The target, a DUF6504 domain-containing protein from unclassified Chloroflexota: MKLFKSHKSVPSREPIRLLALHHGYFPRRFAWRGQNYAIDTVERAWTEVRSGGTVEGYRFRVRCAEGTFELLQEAASKRWYLIRGRAL

The starting design, a 64-residue minibinder: QNNLKRLPFDKEMMKKLLRRLGKKHPDKFSEKKIEKLIKEFEKDPDAFMEFYNKHKDHFDALEQ

Backbone model:
Amino acid sequence: MKLFKSHKSVPSREPIRLLALHHGYFPRRFAWRGQNYAIDTVERAWTEVRSGGTVEGYRFRVRCAEGTFELLQEAASKRWYLIRGRAL
Amino acid sequence: QNNLKRLPFDKEMMKKLLRRLGKKHPDKFSEKKIEKLIKEFEKDPDAFMEFYNKHKDHFDALEQ
């Protein structure tokens, strides 16, 4: 058996369940891997936009007792993700 | 791939929240004060996030 291993640092979007929003926009609680997270602080928020001006999603850096997370809501699907790793 | 641009927080949402804040609590956040804050935060969206978090109880009351 012949194995090629390629190590890539690729951002991942892991699905999460958003449990609470304030003002229809700021995340307040989410579930990830069977654990609920209360958001103490939304440290920053961004709008991600493609060339041509189409909004792809809304991104949030949030602080919980467990640590800091980056969350993304896709604009088209309204689905929520936790962002892990860096973009290549 | 990396063709996405990051723009600041949605300025129209920020303005809406600030104007709602002024309507709900005009004795603490006059219309004049709110419009001044909007101008300031358009230049510095991170300052809005600090203000939002500092006054979270007042913003949470807008949900009712």

The site has two parts. The binder's strand pairs with a target strand at T47 and V49, among charged side chains. The loop that follows, with the binder's first and third helices, meets a patch of target rings: H22, H23, Y25 and F26.

Nothing here is measured: structures and binding effects are all computational predictions. Each mutant is made from and compared with the baseline, the best design so far.

## L4→K

Binder L4, in the strand, rests against target R50 and E56. What does a positive charge, L4→K, do here?

Predicted binding is about the same, so the baseline stays. K4 forms a salt bridge with target E56 but sits near target R13, and attraction and repulsion may cancel.

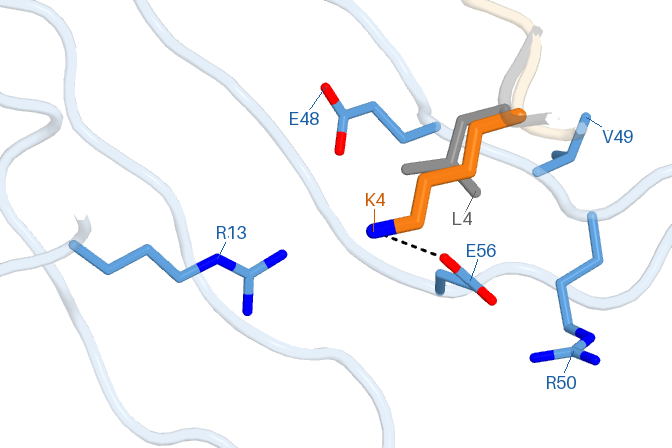
L4→K beside target R13, R50 and E56, with the old side chain gray, the new one orange and target residues blue. Each close-up shows one of several predicted models, with close polar atoms joined by dashes; some don't hold up in repeat predictions, and the text doesn't count them.

## K5→N, D60→L, E63→L

Binder K5 pairs its backbone with target V49. On the third helix, D60 hydrogen-bonds to target H22, and E63 to target H23. What follows from K5→N, D60→L and E63→L together?

They are predicted to impair binding greatly, and no reliable bound structure emerges. Lost histidine bonds may contribute, but no single mutation can be blamed.

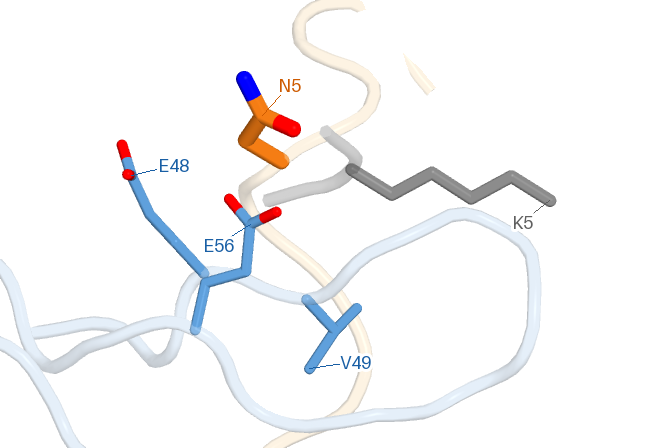
K5→N with target E48, V49 and E56.

## F9→N, F48→Q, Y52→K

Binder F9 lies against target Y25, F26 and A45, while F48 grazes target F26. Binder Y52 contacts that ring too and hydrogen-bonds to target H23. How do the polar replacements F9→N, F48→Q and Y52→K fare?

A large impairment of binding is predicted, with the binder's placement uncertain. Removing three rings probably strips away nonpolar packing around target F26.

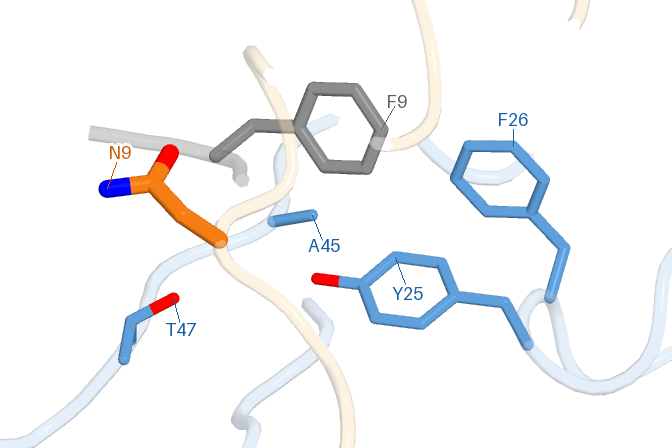
F9→N, laid onto the baseline's pose, with target Y25, F26 and A45.

## L7→I, F59→Y, E63→L

Binder L7 pairs with target T47 and touches V49. Binder F59 brushes target H23, to which E63 bonds. What would you expect of L7→I, F59→Y and E63→L?

This set is predicted to impair binding, leaving no trustworthy contacts to inspect. E63→L has now appeared in two impaired mutants, which makes it a suspect without isolating it.

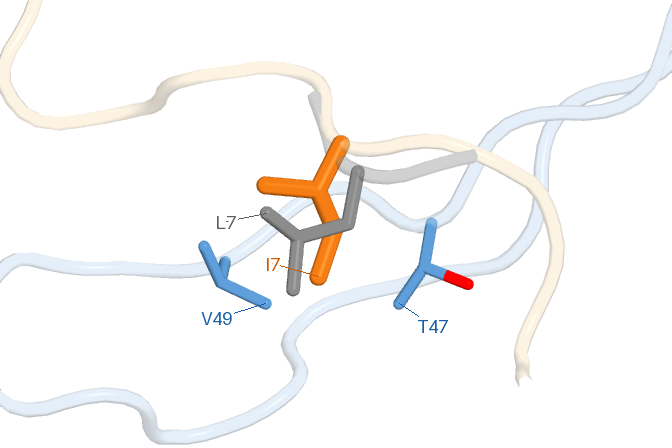
L7→I with target T47 and V49.

## M13→F

Binder M13, on the first helix, leans on target Y25. What happens when M13→F brings in another ring?

Predicted binding hardly moves. F13 reaches target H23, Y25 and F26, but binder F9 loses its contact with F26, so one contact may simply replace another.

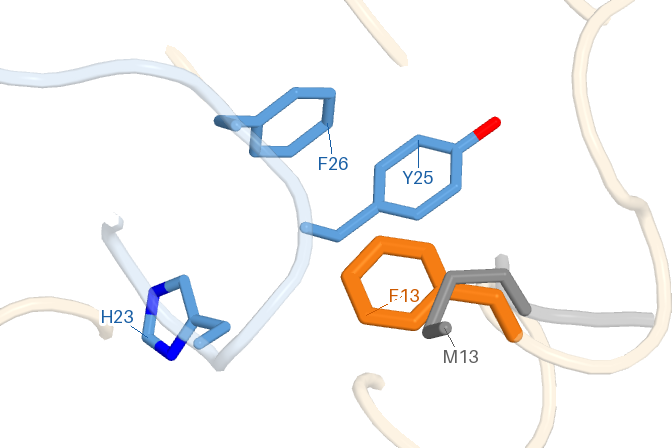
M13→F with target H23, Y25 and F26.

## K5→M, D10→L, D60→N

Binder K5 pairs with target V49, D10 skims target Y25 and T47, and D60 bonds to target H22. Where do K5→M, D10→L and D60→N lead?

They leave predicted binding essentially unchanged. M5 keeps the backbone bond, L10 meets target Y58, and N60 loses the H22 bond while binder E63 gains one. Gains and losses plausibly balance.

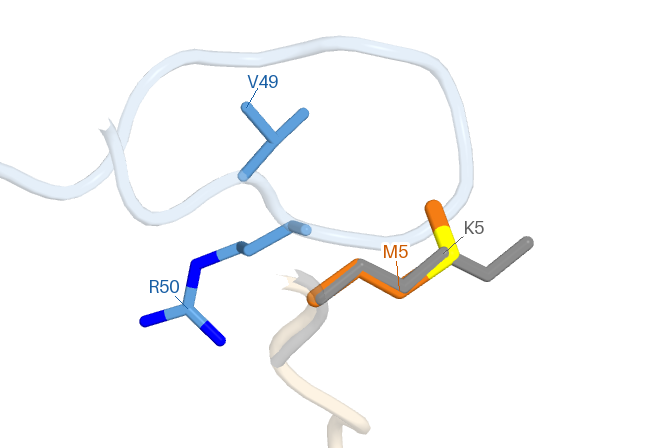
K5→M with target V49 and R50.

## R6→D

Binder R6 lies against target W46 and the like-charged R59, and forms salt bridges with target E48 and E70. What does reversing its charge, R6→D, do?

The reversal is predicted to impair binding, and the complex cannot be modelled with confidence. Aspartate probably repels the two glutamates and is too short to cover W46.

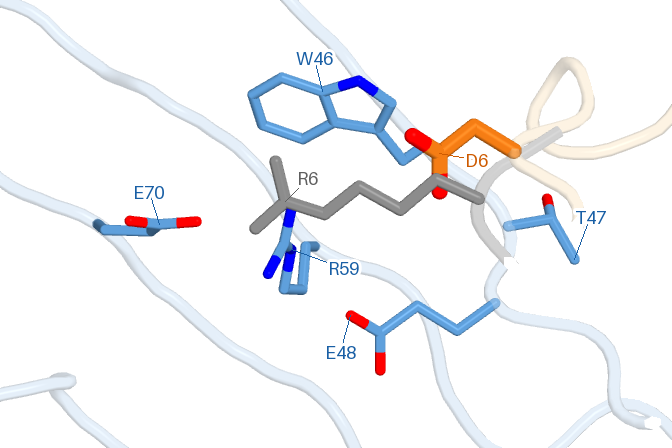
R6→D with target W46, E48, R59 and E70.

## Q1→T, D46→Q, Y52→P

Binder Q1 has no lasting target contact, D46 forms a salt bridge with target R44, and Y52 meets target H23 and F26. How about Q1→T, D46→Q and Y52→P?

The combination is predicted to impair binding severely, with no dependable pose. Proline removes the ring and may distort the third helix, though losing the salt bridge could also matter.

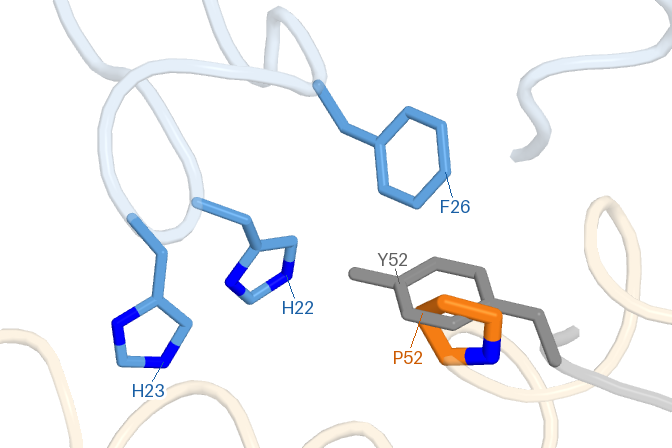
Y52→P with target H22, H23 and F26.

## L4→T

Return to binder L4, against target R50 and E56. What comes of the small, polar L4→T?

No appreciable change in binding is predicted. T4 hydrogen-bonds to target E56 and binder N3 pairs with target S51, perhaps just compensating for leucine's lost packing.

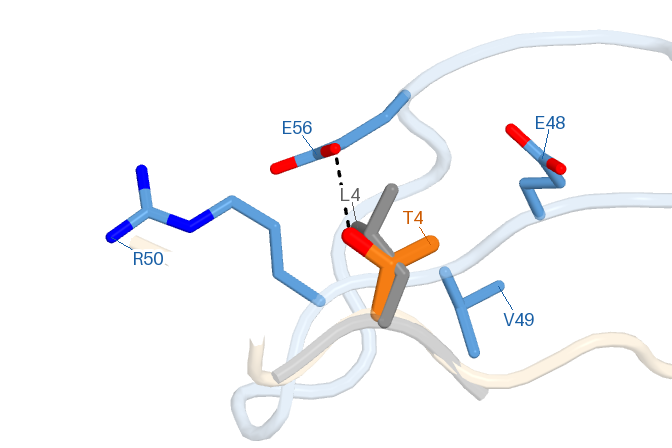
L4→T with target R50 and E56.

## L7→H, F9→W, K56→E

Binder L7 touches target V49, F9 sits against target Y25, F26 and A45, and K56 lies near the like-charged target R28. What is the net effect of L7→H, F9→W and K56→E?

Together they are predicted to impair binding, and the bound arrangement is uncertain. Polarity at position 7 or bulk at position 9 may outweigh any relief of charge repulsion.

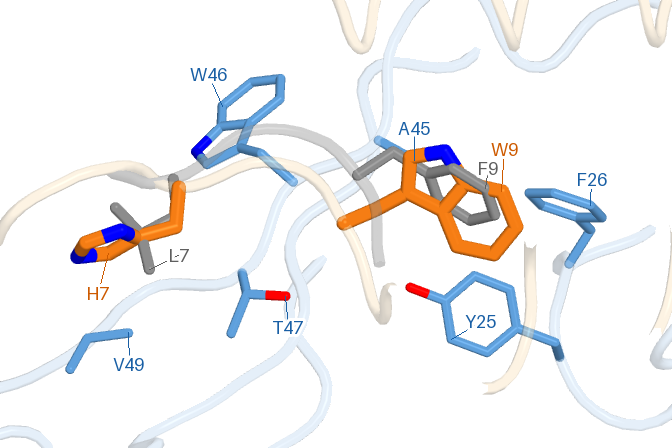
L7→H and F9→W with target Y25, F26, A45, T47 and V49.

## F9→M

Binder F9 meets target Y25, F26 and A45 from the loop just past the strand. What if F9→M trades its ring for a flexible chain?

This is predicted to improve binding greatly, and the mutant becomes the baseline. M9 keeps those contacts and adds a backbone hydrogen bond with target A45. The backbones of binder P8 and D10 also gain bonds to target T47 and Y25, respectively. Methionine, nonpolar but slimmer, probably lets the chain settle closer and extend the strand pairing.

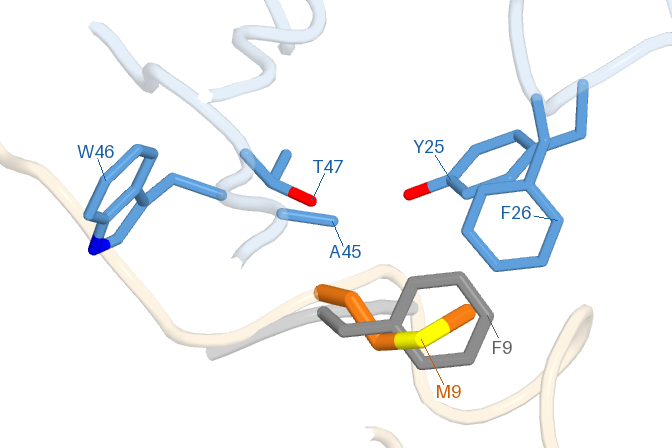
F9→M with target Y25, F26, A45 and T47.

## K5→R

In this baseline, binder K5 both pairs with target V49 and rests against it. What difference does K5→R make?

Predicted binding stays level, and the mutation is not kept. R5 loses the packing but retains the backbone bond, which seems to depend little on the side chain.

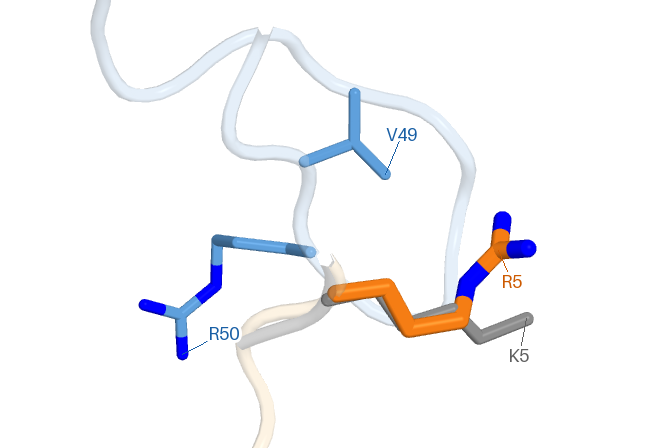
K5→R with target V49 and R50.

## L4→R, K5→R, D60→L

Binder L4 touches target R50 and E56, K5 pairs with target V49, and D60 bonds to target H22. How do L4→R, K5→R and D60→L combine?

They are predicted to improve binding, and all three join M9 in the baseline. R4 forms a salt bridge with target E56 despite nearby R13 and R50, R5 keeps its pairing, and L60 lies against target H22. Binder N3 and K56 gain bonds to the backbone of target S51 and D40, respectively.

Since K5→R alone changes little, position 4 or 60 probably contributes, but neither is isolated. D60→L also appears in an earlier, greatly impaired mutant, so its companions seem to matter.

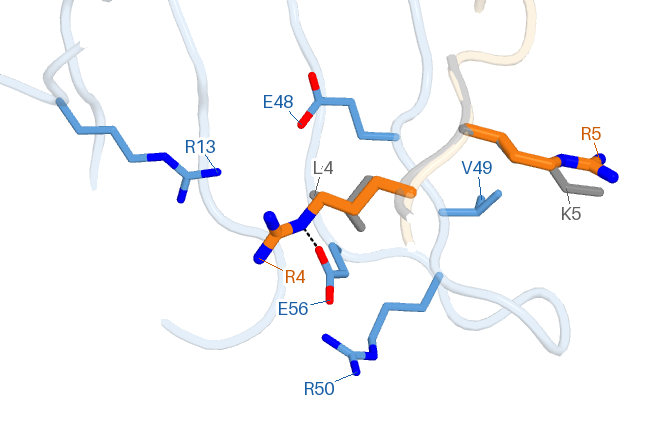
L4→R and K5→R with target R13, V49, R50 and E56.

## H58→E

Binder H58, on the third helix, makes no persistent target contact. What does H58→E bring?

Binding is predicted to stay much the same, so the baseline stands. E58 does not engage the target either, which likely explains the tolerance.

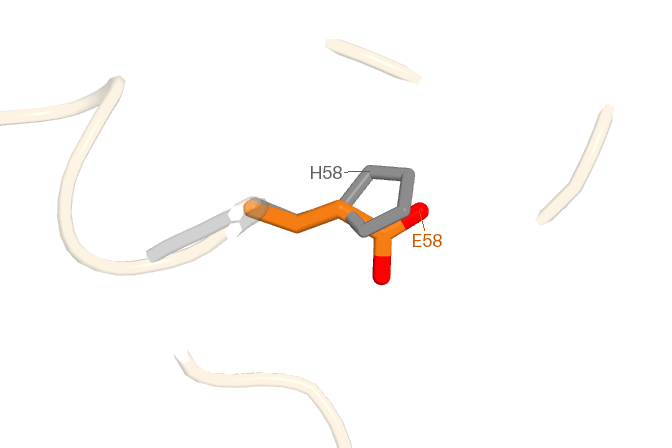
H58→E, with no target residue near enough to draw.

## F41→Y

Binder F41, on the second helix, also lacks a regular target partner. What does the added hydroxyl of F41→Y do?

It has little effect on predicted binding and is not carried forward. Y41 stays off the interface, where the hydroxyl presumably has little to offer.

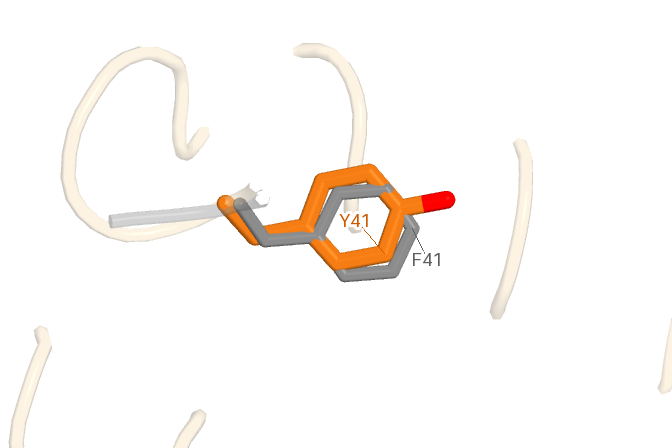
F41→Y, with no target residue near enough to draw.

## M49→F, K56→Y, E63→N

Binder M49 nestles against target F26 and V42, K56 bonds to the backbone of target D40, and E63 bonds to target H22 and H23. What do M49→F, K56→Y and E63→N yield?

They are predicted to impair binding sharply. F49 keeps target F26 but trades V42 for E43, R44 and A45. Y56 turns to target H22 and R28, and N63 merely touches target H23. Binder N3, P8 and D10 lose backbone bonds, suggesting that the mutations together unsettle the strand.

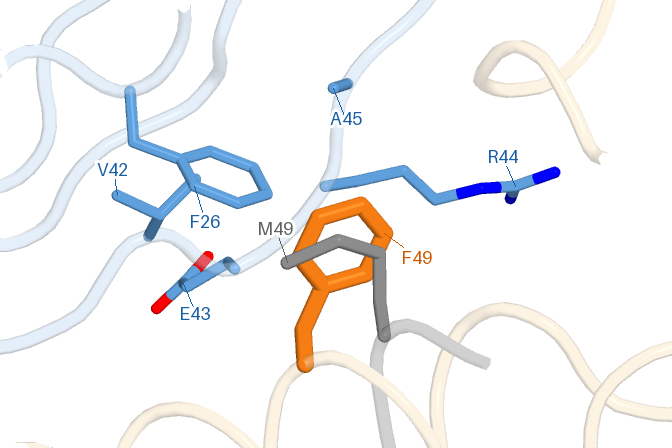
M49→F with target F26, V42, E43, R44 and A45.

## L17→V

Binder L17, on the first helix, presses on target H23. What is the effect of one carbon fewer, L17→V?

This small mutation is predicted to impair binding greatly. V17 still touches H23, but binder Y52 switches its bond from target H23 to H22, and E63 loses its own H22 bond. Binder P8 also loses its backbone pairing with target T47. Leucine's reach may hold this network in place, and valine also suits helices less well.

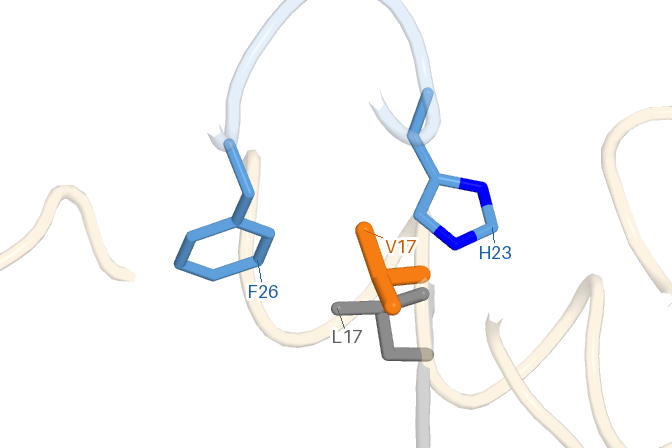
L17→V with target H23 and F26.

## E63→G

Binder E63 touches and hydrogen-bonds to target H22 and H23. What happens when E63→G removes its side chain?

The mutation is predicted to impair binding. G63 offers only a backbone bond to target H22, and binder Y52 again shifts from H23 to H22. Glutamate apparently helps organize the contacts around both histidines.

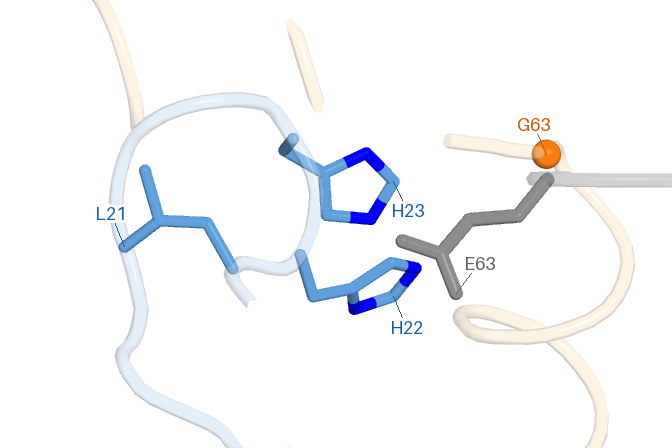
E63→G with target L21, H22 and H23.

## What this target wants

The best design carries L4→R, K5→R, F9→M and D60→L, and is predicted to bind far better than the start: QNNRRRLPMDKEMMKKLLRRLGKKHPDKFSEKKIEKLIKEFEKDPDAFMEFYNKHKDHFLALEQ

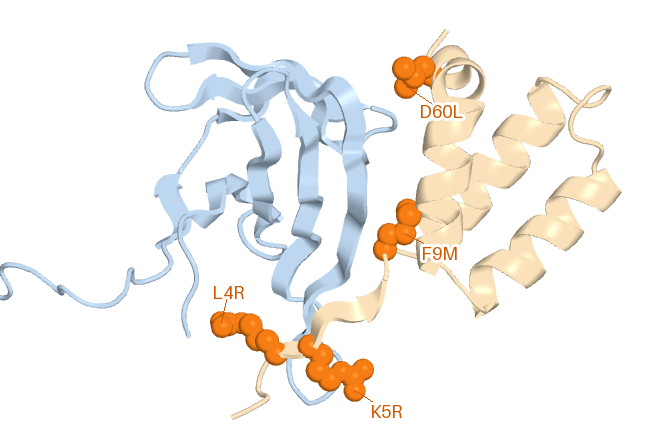
The final complex, with the target pale blue, the binder pale orange and side chains that differ from the start as orange spheres.

The predictions favor extended backbone pairing between binder positions 3 to 9 and target S51, V49, T47 and A45. The clearest gain comes from flexible, nonpolar methionine at position 9. They favor arginine over aspartate at position 6, facing target E48 and E70. Positions 4 and 5 are more tolerant, and the benefit of arginines there is seen only together with L60.

Around target H22, H23 and F26, the predictions favor keeping leucine at binder position 17 and glutamate at 63. Flexible M49 and aromatic Y52 also look worth keeping, though that evidence comes only from combined mutations. They argue against shortening L17, stripping E63, making position 6 acidic or replacing several interface rings with polar side chains, and they show no gain from the changes at 41 and 58, outside the interface.